Editing an antibody Fv against a Serratia LysR family regulator

The target was a LysR family transcriptional regulator from Serratia.

Target sequence: MKLKLNAQPRLPSLKALHTFEVAARCASFTEAAEALNVTLGAVSRQIRHLENELGVELFHRKGNAVTLNETGKRLATDVTRALTLLQKASDRVRPDNSKG

Starting Fv, numbered sequentially along each chain (H: heavy, L: light; target residues carry no prefix): VH: EVQLLESGGRLVQPGGSLTLSCAASGFTIYLNYLSWLRQAPGKGLEWVSGISYLDDITYYAASVKGRFTISRDNSKNTLYLQMNSLTADDTAVYYCAKHWVLSPYQPYLNYWGQGTLVTVSS VL: DIQMTQSPSTLSASVGDRVNITCRASQSISNELAWYQQKPGKAPKFLMYKATKLRTGVPSRFSGSGSGTEFTLTISSLQPDDFATYYCQHNDESSGTFGQGTKVEIK

Co-folded model of the target and the binder:
């Protein structure tokens, strides 16, 4: 089997991954919308876009309730670690917020 | 629906030990920063201990450090507080709480259990 | 350690009154302050964050102001449901520090 030399990684949008990570840690999409300072429709749209892009569902949708499924739990764990690393890396190159 | 249900509070003698439990539902416990807080009768709120998400780094108020241990069992979606060397000053209603995910530097306590009473008295 | 001091400790008021509760931090905390409401025998309810932002579902008669070291929670027209104890909280990554509370009682 020949090794692909020019394979490009397929990454979901950072906005969709961030929205997903916040929604996965909140009790509802309404709570996530409040935390992100966006509309409920914006949260729902970003989650749907992520699910379509990945070809999987990440939440159970039963009645009015939306809960993270097992695939969603695994993705949320990995995304949370990745975003935490990015935040730490960014903070290391920024001035302290208290110093402005 | 989010639920946090504390249990295990009871009367214990000074020097005794007790483990509190907090059963969580409606959210994923290991993706969230969690805390124990307490309120002595007729007094204000006091933060007691916290556990970080994913890496399980633990934090303690000076008044309990070395005596109390926070932990969680992700398979049971349950938070614990092991309390040792109890004194009358530890008498309080103990609450578990979920932090809001807004920022790791602004952990607001958006869901609270109803509390469990621990009484330390001879 | 940052100390949070609330004033007054107890406040007597009538329905319809405008109520102000003050919280003072021993050092600047920018806008990193929350407000909680607690009724007897109940767990605290998360009311406001970042000093001025209302949680979804909190009545608009509640408002917050301040930054740095001095913060105010205002109830523009006190309702019967608002008789409770109010706590401010400074938040940091490892802990939270509460004020001692302000009890709002019926006059």
């Amino acid at each position: 089997m020949k090794l692909k030399l020019n394979a490009q990684p397929r990454l979901p949008s950072l906005k969709a991954l961030h929205t997903f990570e916040v929604a996965a840690r909140c009790a509802s999409f309404t709570e996530a919308a409040e935390a992100l300072n966006v509309t409920l429709g914006a949260v729902s749209r970003q989650i749907r876009h992520l699910e379509n892009e990945l070809g999987v569902e990440l939440f159970h949708r039963k009645g009015n309730a939306v809960t993270l499924n097992e695939t969603g739990k695994r993705l949320a764990t990995d995304v949370t670690r990745a975003l935490t690393l990015l935040q730490k890396a960014s903070d290391r190159v920024r001035p302290d917020n208290s110093k402005g | 629906e989010v639920q946090l249900l504390e249990s295990g509070g009871r009367l214990v003698q000074p020097g005794g030990s007790l483990t509190l439990s907090c059963a969580a539902s409606g959210f994923t416990i290991y993706l969230n920063y969690l805390s124990w807080l307490r309120q002595a009768p007729g007094k204000g709120l006091e933060w007691v201990s916290g556990i970080s998400y994913l890496d399980d780094i633990t934090y303690y108020a000076a008044s309990v450090k070395g005596r109390f241990t926070i932990s969680r069992d992700n398979s049971k979606n349950t938070l614990y507080l092991q309390m040792n060397s109890l004194t009358a000053d530890d008498t309080a209603v103990y609450y578990c709480a979920k932090h809001w995910v807004l920022s790791p530097y602004q952990p607001y306590l958006n869901y609270w259990g109803q509390g469990t009473l621990v009484t330390v008295s001879s | 350690d940052i100390q949070m001091t609330q004033s007054p400790s107890t406040l007597s008021a009538s329905v319809g009154d405008r109520v102000n509760i003050t919280c003072r931090a021993s050092q600047s905390i920018s806008n990193e302050l929350a407000w909680y409401q607690q009724k007897p025998g109940k767990a605290p309810k998360f009311l406001m964050y970042k000093a001025t932002k209302l949680r979804t579902g909190v009545p608009s008669r509640f408002s917050g102001s301040g930054s740095g070291t001095e913060f105010t929670l205002t109830i523009s027209s006190l309702q019967p449901d608002d008789f409770a104890t109010y706590y401010c909280q400074h938040n940091d990554e490892s802990s939270g520090t509460f004020g001692q509370g302000t009890k709002v009682e019926i006059k």

All structures and binding effects described here were predicted, and none was measured.

The first mutant combined H:N32S, H:Y53L, H:W100K and H:N110H. For this variant, binding to the target probably deteriorated sharply. In the parent sequence, H:N32 in CDR-H1 had grazed R25, and H:Y53 in CDR-H2 had rested against R25 and T80. In CDR-H3, H:W100 had covered the helical residues E31, E34 and A35, while H:N110 hydrogen-bonded to E31. The mutant could not be placed reliably on the target. Removing two aromatic surfaces may have been costly, but no single edit could be blamed.

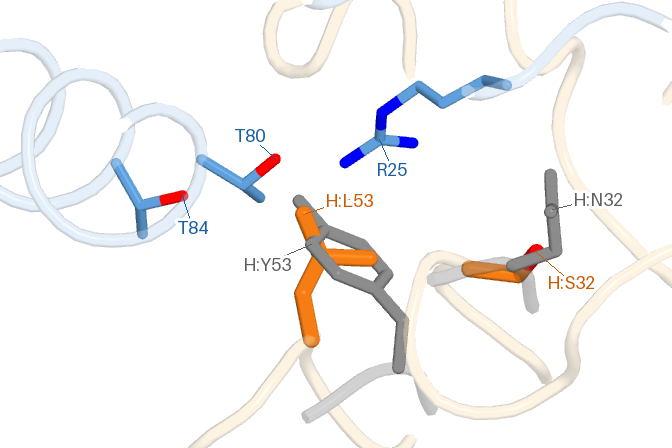
H:Y53L and H:N32S with R25, T80 and T84, showing old side chains in gray, new ones in orange and target residues in blue. Each close-up shows one of several predicted models, with close polar atoms joined by dashes; the discussion ignores those that don't recur across predictions.

Model output for L:L54V indicated essentially unaltered binding. Leucine and valine at this CDR-L2 position both only brushed E34, so the shorter side chain had little to lose. A hydrogen bond from H:Y111 to E31 disappeared without evident cost.

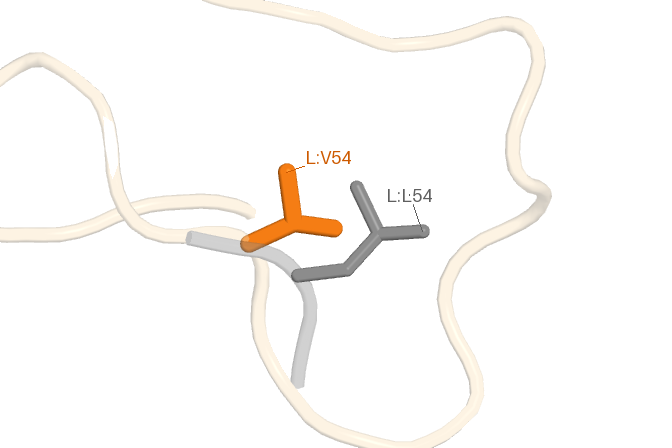
L:L54V, with no target residue near enough to draw.

In the mutant carrying H:V101W, L:Y49K, L:L54R and L:T56K, predicted recognition of the target was poorer than in the parent sequence. H:V101 in CDR-H3 had nestled against V22 and R25. L:T56 in CDR-L2 had hydrogen-bonded to both the backbone and side chain of E34, which L:L54 and the framework residue L:Y49 touched lightly. No dependable pose emerged. Positive charges near a glutamate might seem attractive, but tryptophan may have crowded the valine's site, and lysine could not reproduce threonine's short polar reach.

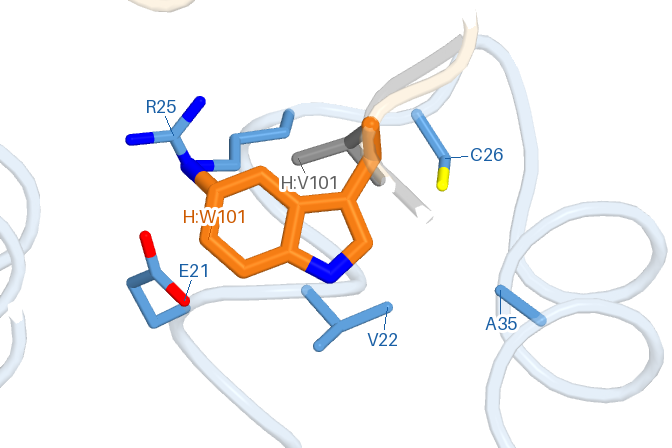
H:V101W with E21, V22, R25, C26 and A35.

Predicted binding after L:L54I remained comparable. Isoleucine, like leucine and valine, made only glancing contact with E34, suggesting that this position hardly distinguished among these aliphatic side chains.

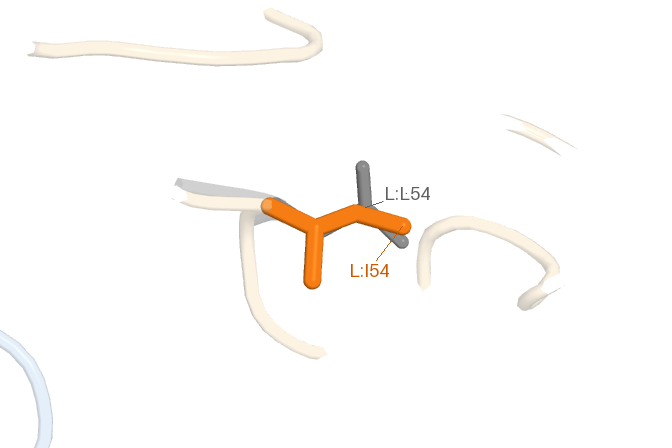
L:L54I, with no target residue within drawing range.

With H:P104T, the modelled association with the target seemed to hold. Proline in CDR-H3 had scarcely reached Q87, whereas threonine lay against it and formed a hydrogen bond, and H:N32 settled onto R25. An exposed hydrogen bond largely replaces bonds to water, which may explain the lack of gain. The starting design remained the parent sequence.

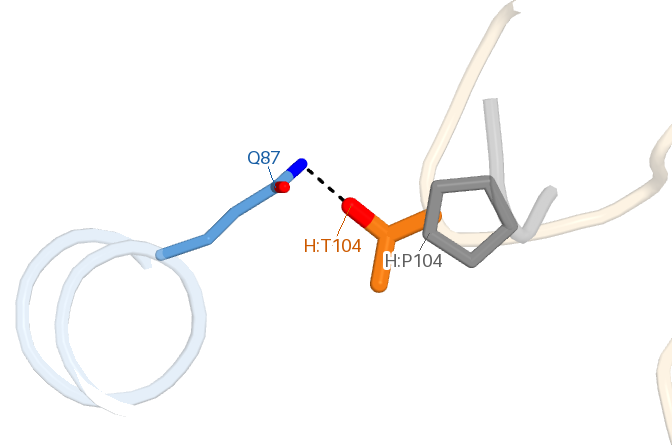
H:P104T with Q87.

For the H:S103G variant, binding to the target probably improved. Neither serine nor glycine at this CDR-H3 position kept a steady contact with the target, so contacts did not explain the result. Glycine permits backbone angles that other residues resist and may have eased the loop into place. The edit entered the parent sequence.

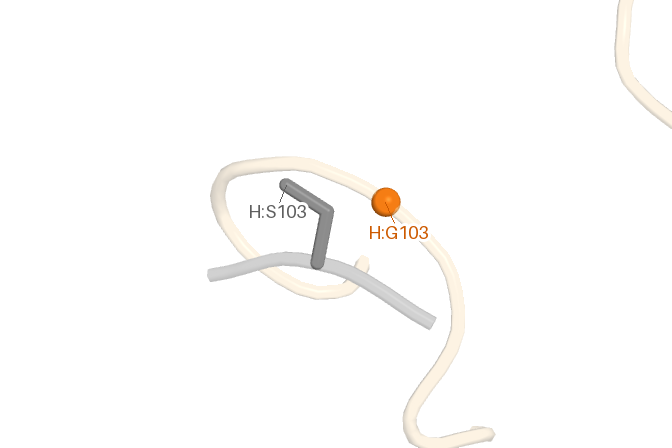
H:S103G, with no target residue close enough to show.

Model output for H:I29F indicated greatly improved binding. Neither side chain engaged the target steadily, but the neighbors in CDR-H1 changed. H:T28 and H:Y30 gained hydrogen bonds to the backbones of A24 and K73, respectively, and H:L31 came to rest on R25, while H:K98 lost its bond to the R25 backbone. Position H:29 commonly points into the antibody domain, so the larger ring probably repositioned the loop from beneath. This edit was also retained.

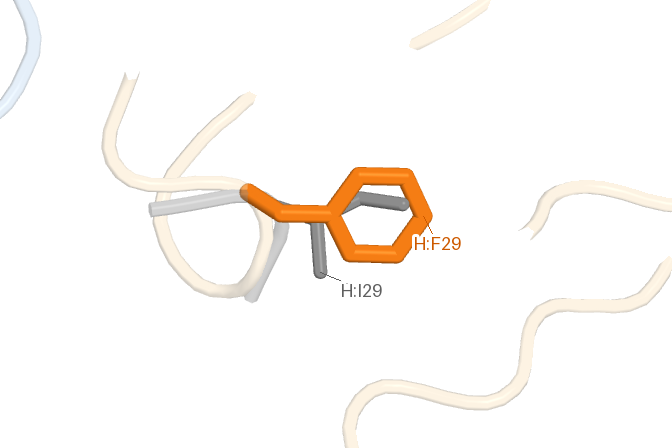
H:I29F, with no target residue near enough to draw.

In the H:Y53R variant, predicted recognition was poorer than in the parent sequence. Tyrosine had hydrogen-bonded to R25 and lain across R25 and T80. Arginine formed a salt bridge with E21 but brought its positive charge alongside R25. H:L31 also lost its backbone hydrogen bond to R25, and H:V101 its contact with V22. In this arrangement, repulsion and lost contacts seemed to outweigh the new ion pair.

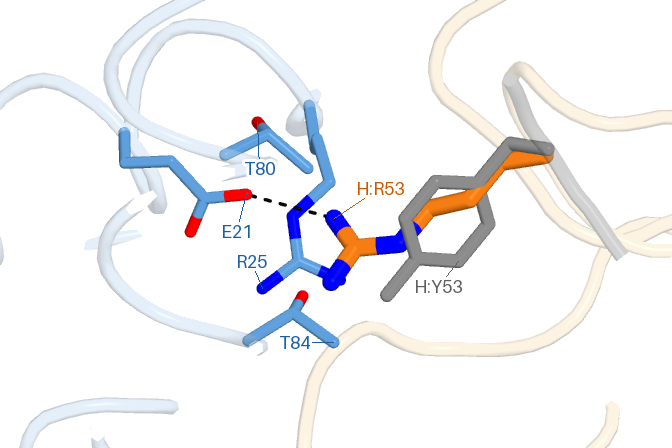
H:Y53R with E21, R25, T80 and T84.

Predicted binding after H:L54D deteriorated severely. Leucine in CDR-H2 had leaned on T80, while aspartate instead formed a salt bridge with R81 on the same helix. H:Y53 gained a hydrogen bond to T84 but lost its hold on R25, and the backbone bond from H:L31 to R25 also vanished. A surface ion pair was apparently a poor exchange for nonpolar contact at T80 and the grip on R25.

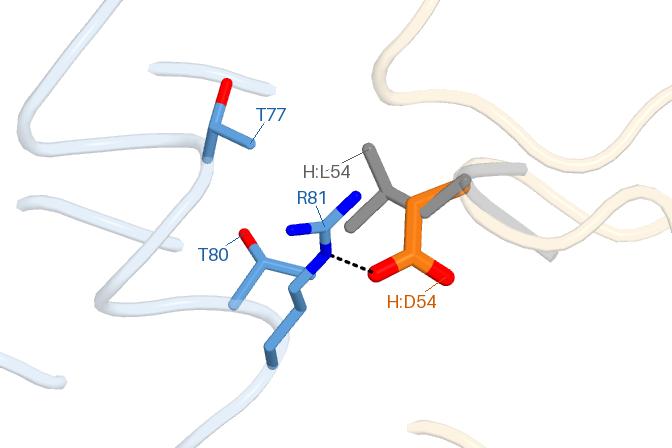
H:L54D with T77, T80 and R81.

With H:Y53R, H:P104R, H:P107Y and L:K53R together, the modelled association seemed to improve. This time H:R53 lay against T80, without the E21 salt bridge or the close approach to R25. Positions H:104 and H:107 had no steady target contact before or after, and L:R53 in CDR-L2 just reached N37. A backbone hydrogen bond to R25 was lost at H:L31 and gained at H:V101, which gave up contacts with V22 and C26. Since H:Y53R alone had been unfavorable, its partners presumably mattered, perhaps because replacing two prolines reshaped CDR-H3. All four edits were carried forward.

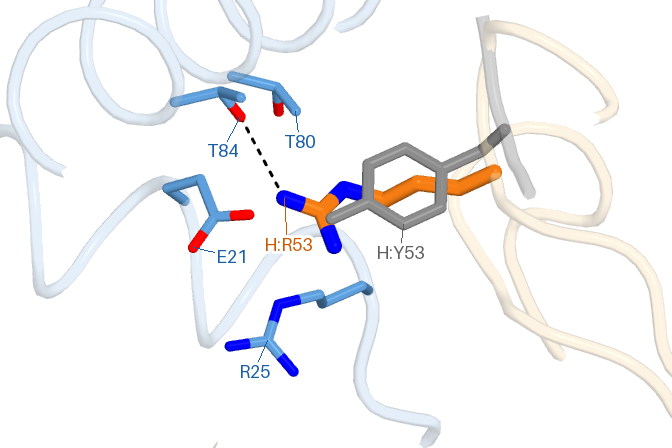
H:Y53R in the combined mutant, with E21, R25, T80 and T84.

For the H:Y30F variant, binding probably persisted unchanged. Removing the hydroxyl eliminated hydrogen bonds to T77 and the K73 backbone, but the phenylalanine ring settled against K73. H:Y105 in CDR-H3 also lost contact with K99. Ring packing may have compensated for the missing bonds. The parent sequence kept its tyrosine.

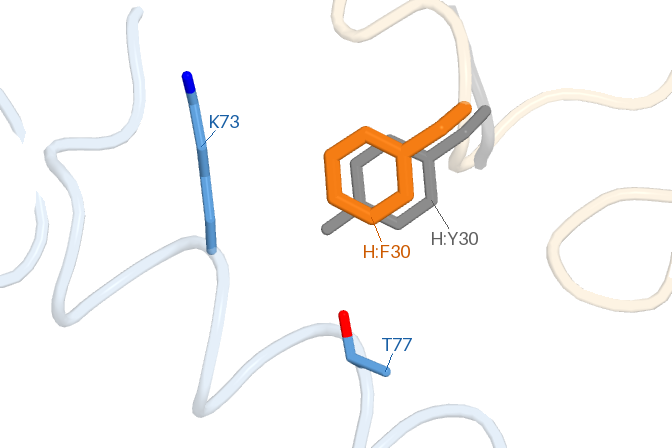
H:Y30F with K73 and T77.

Model output for H:G26K, H:N32T, H:Y105F and H:Y111G together indicated strongly impaired binding. H:Y111 in CDR-H3 had covered A27 and E31 and hydrogen-bonded to E31, and glycine kept none of this. H:N32 had lain against R25 and bonded to its backbone, whereas threonine only skimmed it. H:F105 lost the K99 contact, and position H:26 in CDR-H1 remained marginal to A27. L:R55 gained a salt bridge with E34, but the losses at H:111 and H:32 plausibly dominated.

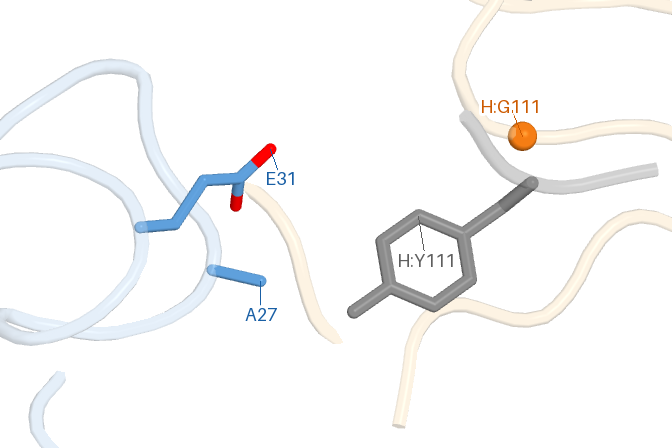
H:Y111G with A27 and E31.

In the mutant with H:L31V, H:R53K, H:Y105W and L:L54F, predicted recognition was far poorer than in the parent sequence. Leucine at H:31 had spanned A24 and R25, but the shorter valine reached only R25. H:K53 kept the T80 contact while pairing with E21 close to R25, recalling the lone H:Y53R mutant. H:W105 left K99 to graze N97 and S98, and L:F54 remained peripheral. New salt bridges from H:R104 to D91 and L:R55 to E34, and a bond from H:K98 to the R25 backbone, did not rescue the mutant. Reduced packing and charge repulsion were plausible causes, though neither was isolated.

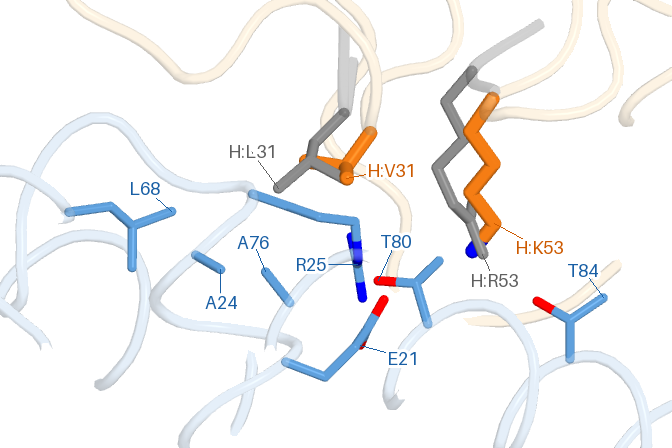
H:R53K and H:L31V with E21, A24, R25, L68, A76, T80 and T84.

Predicted binding after H:L54A deteriorated. Alanine was too short to keep leucine's contact with T80, and H:R53 shifted from T80 toward R25, while H:Y105 lost K99. Together with the aspartate result, this suggested that H:54 needed enough nonpolar bulk to reach T80.

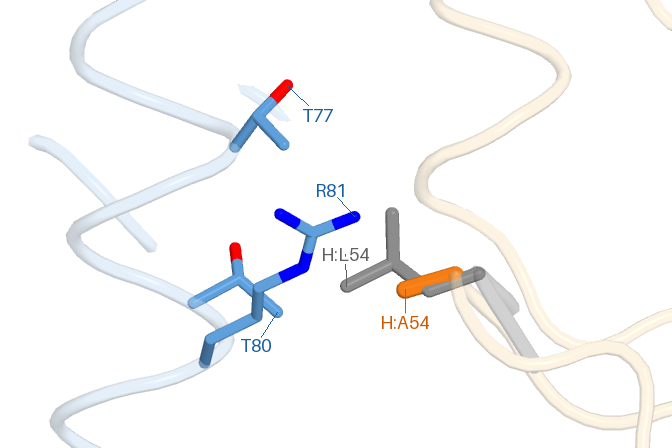
H:L54A with T77, T80 and R81.

With H:Y30L, H:L102E, H:R104Y and L:T56I, the modelled association seemed to deteriorate greatly. H:L30 lost tyrosine's hydrogen bonds and, lacking a ring, only brushed T77. H:L102 had fitted against A35, whereas glutamate hardly touched it and brought negative charge toward an acidic helix. L:I56 kept the backbone bond to E34 but replaced the side-chain bond with packing. H:Y104 gained contacts with E21 and Q87, including a hydrogen bond to E21, which apparently could not offset these combined losses.

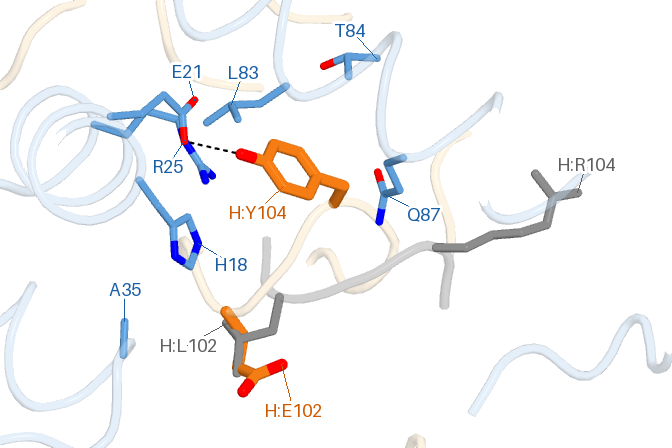
H:R104Y and H:L102E with E21, R25, A35 and Q87, the old binder being superimposed on the new pose.

The best design overall carried H:I29F, H:Y53R, H:S103G, H:P104R, H:P107Y and L:K53R. It had a confidently modelled interface and was predicted to bind far better than the starting Fv.

Final sequence: VH: EVQLLESGGRLVQPGGSLTLSCAASGFTFYLNYLSWLRQAPGKGLEWVSGISRLDDITYYAASVKGRFTISRDNSKNTLYLQMNSLTADDTAVYYCAKHWVLGRYQYYLNYWGQGTLVTVSS VL: DIQMTQSPSTLSASVGDRVNITCRASQSISNELAWYQQKPGKAPKFLMYKATRLRTGVPSRFSGSGSGTEFTLTISSLQPDDFATYYCQHNDESSGTFGQGTKVEIK

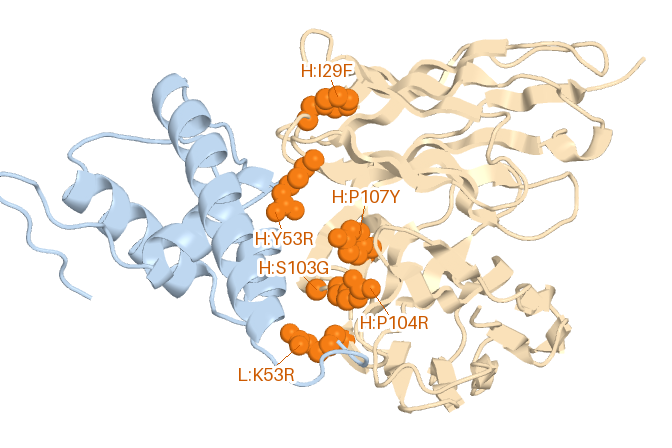
The final complex, with the target in pale blue, the binder in pale orange and side chains differing from the start as orange spheres.

The predictions favored a binder that gripped A24 and R25 through H:T28, H:L31, H:N32 and H:V101, combining nonpolar contact with backbone hydrogen bonds. On the helix running from K73 to T80, they favored an aromatic ring at H:30, with or without its hydroxyl, and leucine at H:54. Along E31, E34 and A35, the preferred design kept bulky hydrophobic residues at H:W100, H:L102 and H:Y111 and neutral hydrogen-bonding residues at H:N110 and L:T56, although these were altered only in combinations. The clearest single gains came from residues that seemed to shape the loops, phenylalanine at H:29 and glycine at H:103. Arginine at H:53 was favored only with its accompanying edits, when it lay against T80. The predictions argued against placing positive charge close to R25, shrinking the hydrophobic contact residues, or trading their packing for surface salt bridges.